# A nanobody against an NlpC/P60 protein, swap by swap

The target is an NlpC/P60 domain-containing protein from Actinomycetes.

Target sequence: MDFGHSGEASRVAARAPVSSAPVSGRAKVAVETALAQVGDAYIYGAEGPDSFDCSGLTSYAWSAAGVSLPRSSGDQAGVGTPVSASQLQPGDLVFYYDPISHVGMYIGNGQIVDAANPSAGVRATSLYSMPYSGAVRVG

Starting nanobody, numbered sequentially rather than by an antibody scheme: QLQLVESGGGLVQAGGSMRLSCAASGSISNYADGWHRQAPGKQRELVAAIEDTFIDYDDSVKGRFTISRDNTKNTVYLQMNSLKVEDTAVYYCARIDLESVDPRNYWGQGTQVTVSS

Every structure here is computed, and every outcome comes from comparing predicted interfaces, not from measurement.

## Trial 1: S29T

The starting nanobody is our first reference, and its Ser29, in CDR1, has no lasting contact with the target. Does S29T loosen the binder's predicted hold?

No, the modelled hold is about the same, and the reference stays. Thr29 finds no steady partner either, so its extra methyl group probably has little to act on.

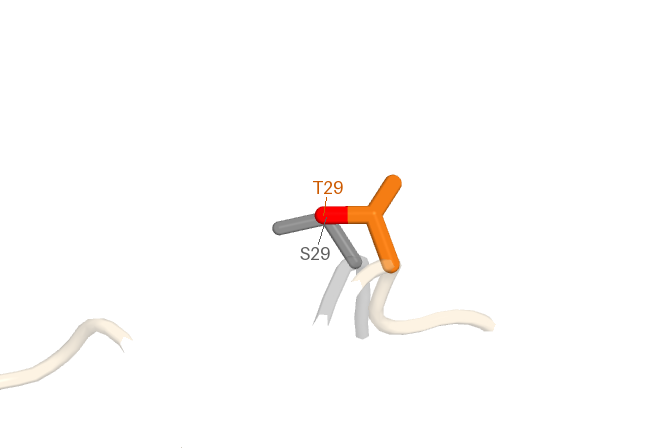
S29T, with the old side chain in gray overlaid on the new pose, the new one in orange, and no target residue (otherwise blue) near enough to draw. These views use one predicted model apiece and draw its polar contacts as dashes; the text follows the consensus of the predictions, so the two can differ.

## Trial 2: P103G

In CDR3, the binder's Pro103 rests against the target's Tyr132, Ser133 and Gly134. Is P103G tolerated without loss of predicted affinity?

Yes, and predicted affinity even improves, making this the reference. Gly103 only grazes those residues, the binder repositions, and its Phe54 leaves the target's Tyr128. Proline restricts the backbone while glycine frees it, so the loop may settle more comfortably.

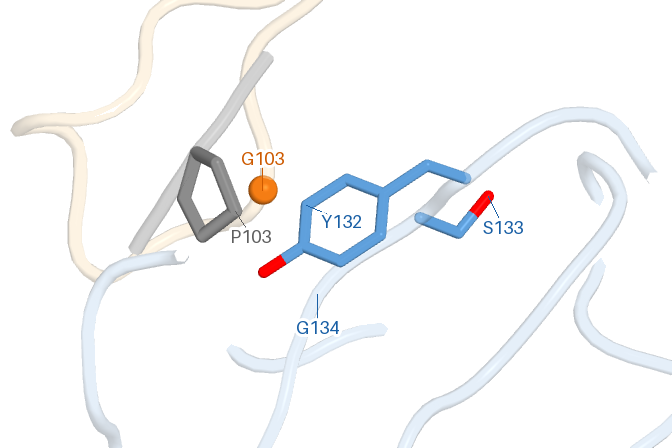
P103G, with the old binder overlaid on the new pose, beside target Tyr132, Ser133 and Gly134.

## Trial 3: E99D

The binder's Glu99, in CDR3, hydrogen-bonds to the target's Ser86. Does E99D improve complementarity at the interface?

No, computed binding is essentially unchanged, and we keep the reference. The pose moves, but Asp99 still bonds to Ser86, suggesting that a carboxylate of either length will serve.

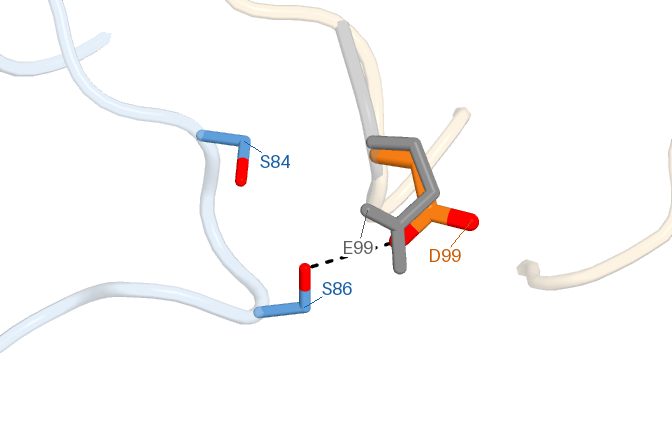
E99D beside target Ser84 and Ser86.

## Trial 4: N30Y and S100L

The binder's Asn30, in CDR1, brushes the target's Ser86, while Ser100, in CDR3, skims the target's Val83, Ser84 and Ala85. With N30Y and S100L, would you expect a less sticky binder?

Yes, it is predicted to be less sticky, and both swaps are dropped. Tyr30 leans on Ser86, while Leu100 hardly reaches Ser84 and Ala85. In the altered pose, binder His36 meets target Pro131, but binder Leu98 loses its backbone hydrogen bond with target Ala85. That loss may outweigh the added packing.

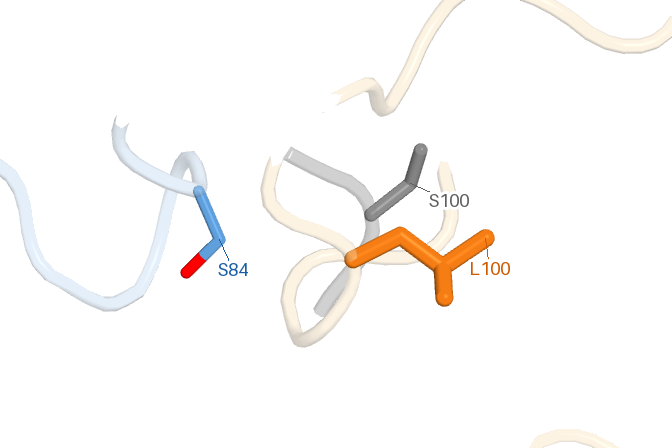
S100L beside target Ser84.

## Trial 5: V101P

Val101, in the binder's CDR3, lies against the target's Pro82, Val83 and Ser84. Does V101P reduce how well the modelled binder holds on?

Yes, the predicted hold is reduced, so valine stays. Pro101 still meets Pro82 and Val83 but gives up Ser84. Its ring may bend the loop in a way that suits this surface less well.

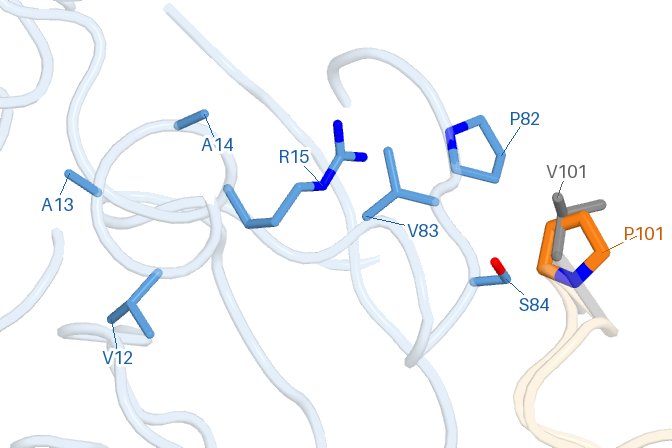
V101P with target Val12 through Arg15 and Pro82 through Ser84.

## Trial 6: A49I, L98K, S100V and D102S

The binder's Ala49, in CDR2, touches target Tyr128. In CDR3, Leu98 rests on target Ala85 and bonds through its backbone to Ser84, Ala85 and Ser86; binder Ser100 skims target Val83 through Ala85, and binder Asp102 brushes target Ser133. Are A49I, L98K, S100V and D102S tolerated together?

No, predicted affinity is lost, and the reference stands. Ile49, Lys98 and Ser102 keep their predecessors' contacts, while Val100 grazes only Ser84. Elsewhere, binder Asp56 loses its hydrogen bond to target Ser126. That may contribute, but we cannot blame any single swap.

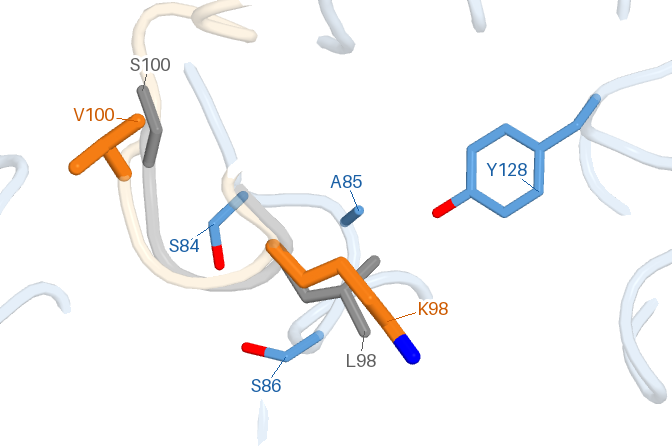
L98K and S100V with target Ser84, Ala85, Ser86 and Tyr128.

## Trial 7: D56H

In the reference, Asp56 of the binder's CDR2 hydrogen-bonds to the target's Ser126. Does D56H make the surfaces more complementary?

No, computed binding worsens, so aspartate stays. His56 presses against Ser126 without the bond, and binder Phe54 returns to target Tyr128. A compact carboxylate seems a better partner for this serine than an imidazole ring.

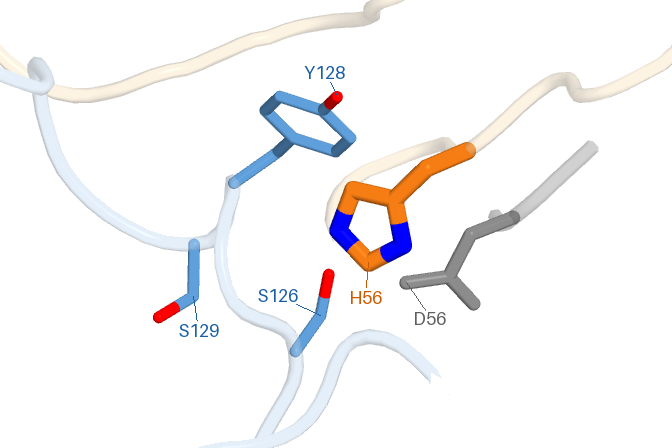
D56H with target Ser126, Tyr128 and Ser129.

## Trial 8: V101I and N105I

In the binder's CDR3, Val101 covers target Pro82 through Ser84, and Asn105 hydrogen-bonds to the backbone of target Tyr132. Can you tell me whether V101I with N105I makes the modelled binder less sticky?

It does lower predicted stickiness, and neither swap is kept. Ile101 loses Pro82, and Ile105 scarcely meets Tyr132, although the binder shifts and its Phe54 regains target Tyr128. An isoleucine side chain cannot hydrogen-bond, a plausible cost at 105, but either swap could be responsible.

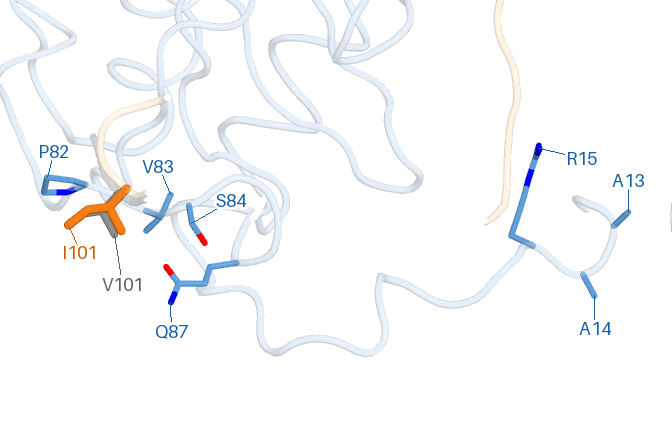
V101I with target Ala13 through Arg15, Pro82 through Ser84, and Gln87.

## Trial 9: N105R

Now take the binder's Asn105 alone, with its bond to the backbone of target Tyr132. Does N105R weaken the predicted hold?

Yes, the modelled hold weakens, and the reference remains. Arg105 lies against Tyr132 and bonds to target Ser133 instead, while the pose changes and binder His36 reaches target Pro131. These contacts apparently do not replace a short side chain's bond to the backbone.

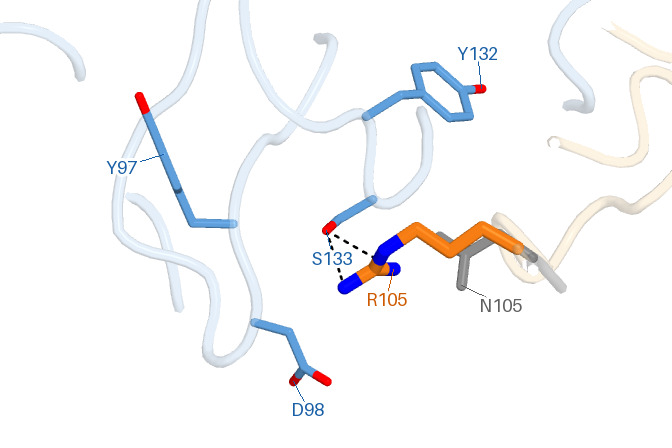
N105R, with the old binder overlaid on the new pose, among target Tyr97, Asp98, Tyr132 and Ser133.

## Trial 10: N30S, D56F, I96L and N105D

The binder's Asn30 brushes target Ser86, its Asp56 bonds to Ser126, and its Asn105 bonds to the Tyr132 backbone. Its Ile96, in CDR3, nestles against target Tyr128 and Tyr132. Can it take N30S, D56F, I96L and N105D without losing predicted affinity?

No, the predicted loss is large, and the set is discarded. The binder cannot be placed reliably, so we have no new contacts to read. Disrupting the bonds at 56 and 105 is one possible cause.

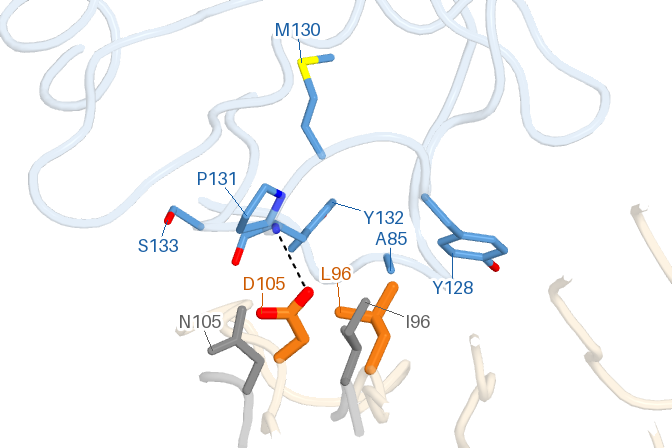
I96L and N105D with target Ala85, Tyr128 and Met130 through Ser133.

## Trial 11: E51F, L98S, D102Y and G103H

The binder's Glu51, in CDR2, lightly touches target Tyr128, and its Leu98 bonds along Ser84 through Ser86. Its Asp102 grazes target Ser133, and its Gly103 skims Tyr132 through Gly134. Do E51F, L98S, D102Y and G103H improve the fit?

No, computed binding is far worse, and the reference stays. No trustworthy arrangement emerges. The added rings might crowd the interface, or the loop might miss its leucine; this trial cannot separate those ideas.

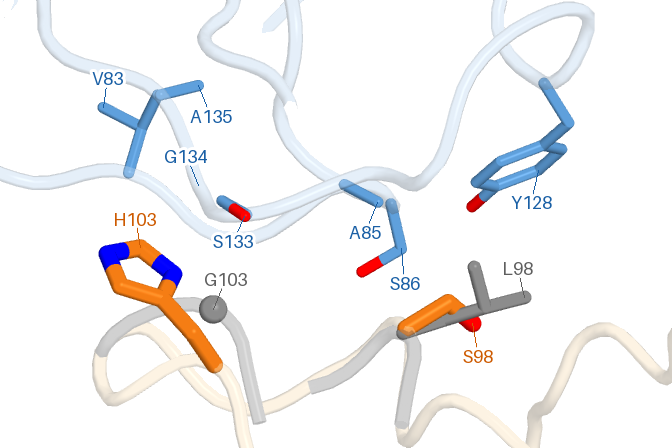
L98S and G103H with target residues including Ala85, Ser86, Tyr128, Ser133 and Gly134.

## Trial 12: L98H

Besides bonding through its backbone, the binder's Leu98 sits against the target's Ala85. With L98H alone, do you expect the binder to become less sticky?

Yes, it is predicted to be far less sticky, so leucine stays. The pose is too uncertain to interpret. Lysine preserved the contacts in trial 6, so perhaps this spot accommodates a flexible aliphatic chain more readily than a rigid, polar ring.

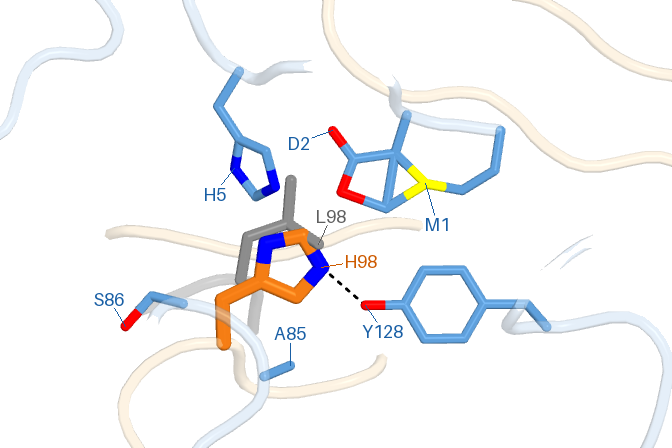
L98H with target Met1, Asp2, His5, Ala85, Ser86 and Tyr128.

## Trial 13: N105D

Return to the binder's Asn105 and its partner, the backbone of target Tyr132. May I ask whether N105D, which keeps the size and adds a negative charge, reduces the predicted hold?

Yes, the modelled hold falls sharply, and the swap is rejected. There is no dependable pose to inspect, but asparagine can donate a hydrogen bond and charged aspartate cannot, which would matter opposite a backbone carbonyl. This swap alone could account for trial 10, though it does not clear the others.

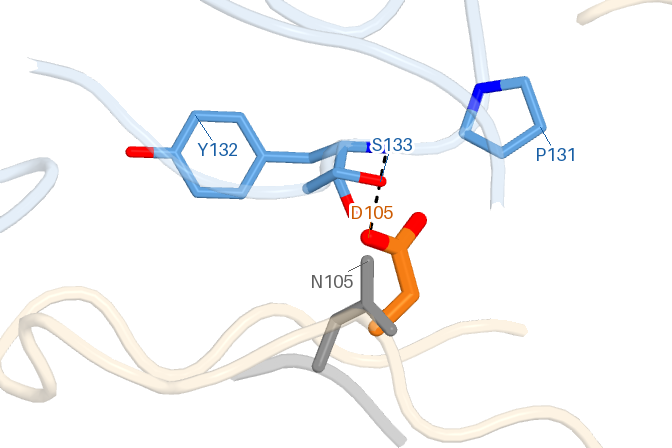
N105D with target Pro131, Tyr132 and Ser133.

## Trial 14: V101R and N105T

The binder's Val101 still rests on target Pro82 through Ser84, and its Asn105 still bonds to the Tyr132 backbone. Are V101R and N105T tolerated without loss of predicted affinity?

Yes, and predicted affinity rises, so both enter the reference. Arg101 only skims valine's patch, while Thr105 keeps the backbone bond. Threonine is another small, neutral donor, and its branched shape may steady that bond, but the contacts do not clearly explain the gain.

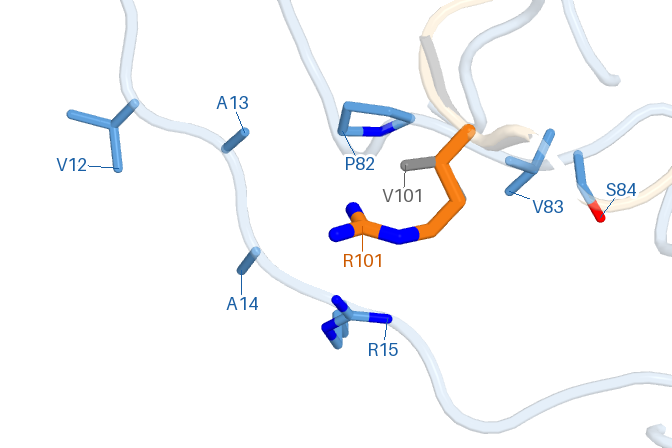
V101R with target Val12 through Arg15 and Pro82 through Ser84.

## Trial 15: F54G

Phe54, in the binder's CDR2, touched target Tyr128 at the start but has no stable partner in the current reference. Does F54G improve complementarity?

Yes, computed binding improves, and this becomes the reference. Gly54 makes no lasting contact either, so its contacts offer no explanation. The pose does move, and shedding a bulky ring or loosening the backbone may let CDR2 sit more favorably.

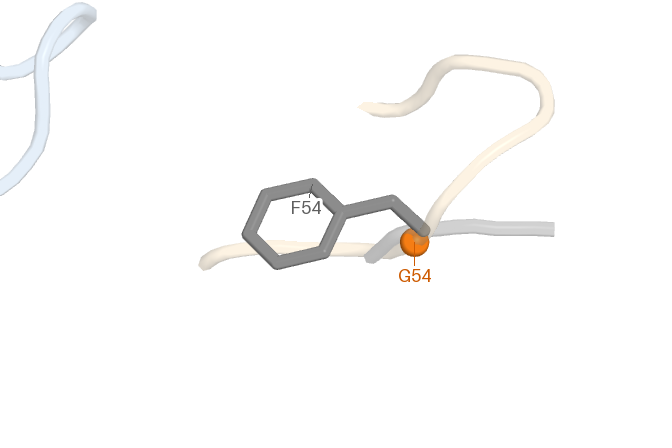
F54G, with no target residue near enough to draw.

## Trial 16: S100N

The binder's Ser100 makes only glancing contact with target Val83, Ser84 and Ala85. Tell me, if you can: does S100N leave the modelled binder less sticky?

Yes, predicted stickiness drops, and serine stays. The binder shifts, with Asn100 grazing only Ser84. The leucine and valine variants also fared worse, though alongside other swaps, so this part of the loop may prefer a very small residue.

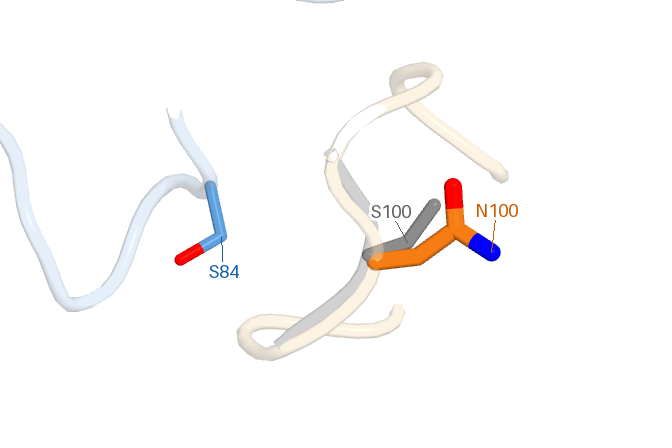
S100N beside target Ser84.

## Trial 17: R101V and T105N

The binder's Arg101 skims target Pro82 through Ser84, and its Thr105 bonds to the Tyr132 backbone. R101V and T105N restore the original residues, now alongside Gly54. Do they reduce the predicted hold?

Yes, the modelled hold is reduced, and the reference stands. Val101 recovers its packing and Asn105 makes the backbone bond, so the contacts do not explain the decline. This agrees with trial 14, but again the positions change together.

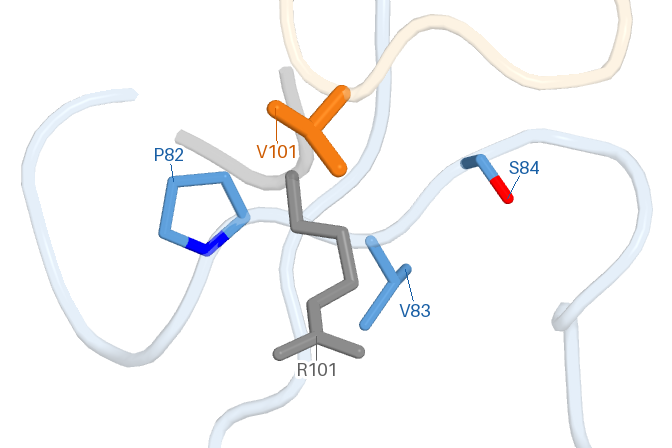
R101V beside target Pro82, Val83 and Ser84.

## Trial 18: I28F, E51D, E99D and R101V

The binder's Ile28, in CDR1, has no steady partner, while its Glu51 now leans on and hydrogen-bonds to target Tyr128. Its Glu99 bonds to target Ser86, and its Arg101 brushes Pro82 through Ser84. Are I28F, E51D, E99D and R101V tolerated together?

Yes, and predicted affinity improves, so all are carried forward. Phe28 has no steady partner either, Asp99 keeps Ser86, and Val101 settles back onto its patch. Asp51 retains Tyr128 and adds a salt bridge to target Arg15.

In the shifted pose, that arginine also forms a salt bridge with binder Asp56 and hydrogen bonds with Thr53 and the Gly54 backbone, while binder Gln43 leaves target Tyr97. Surrounding a positive charge with carboxylates and other acceptors plausibly helps, although no single swap can take the credit.

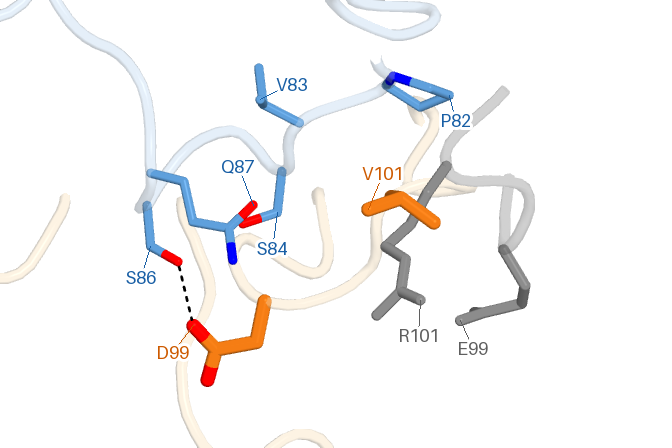
R101V and E99D with target Pro82, Val83, Ser84, Ser86 and Gln87.

## What does this target want?

The best design comes from trial 18 and carries I28F, E51D, F54G, E99D, P103G and N105T. It is predicted to bind far better than the start, with a confidently modelled interface.

Final sequence: QLQLVESGGGLVQAGGSMRLSCAASGSFSNYADGWHRQAPGKQRELVAAIDDTGIDYDDSVKGRFTISRDNTKNTVYLQMNSLKVEDTAVYYCARIDLDSVDGRTYWGQGTQVTVSS

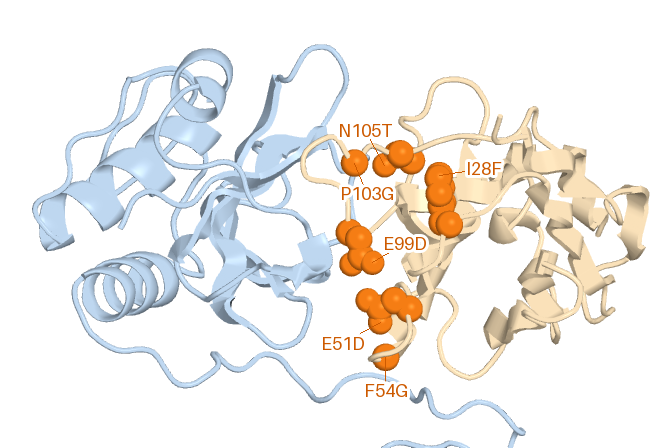
The whole final complex, with the target pale blue, the binder pale orange, and side chains that differ from the start as orange spheres.

In CDR3, the predictions favor Leu98, its backbone bonded along target Ser84 through Ser86 and its nonpolar side chain near Ala85 and Tyr128. Either acid serves at binder position 99, with little serine at 100 and flexible glycine at 103. Valine at 101 covers target Pro82 through Ser84, though arginine also appears in improved designs. Position 105 favors a small, neutral donor for the target's Tyr132 backbone, probably threonine over asparagine, although that swap is never isolated.

In CDR2, the predictions favor glycine at 54 and short acids at 51 and 56, which share target Arg15 and bond to Tyr128 and Ser126 respectively. The binder's Ala32, Ala49 and Ile96 supply nonpolar packing around target Tyr128, though none is tested alone.

The predictions argue most strongly against histidine at binder position 98 and aspartate at 105, and also against histidine at 56, asparagine at 100, proline at 101 and arginine at 105. Overall, they favor compact side chains and preserved backbone hydrogen bonds over added bulk.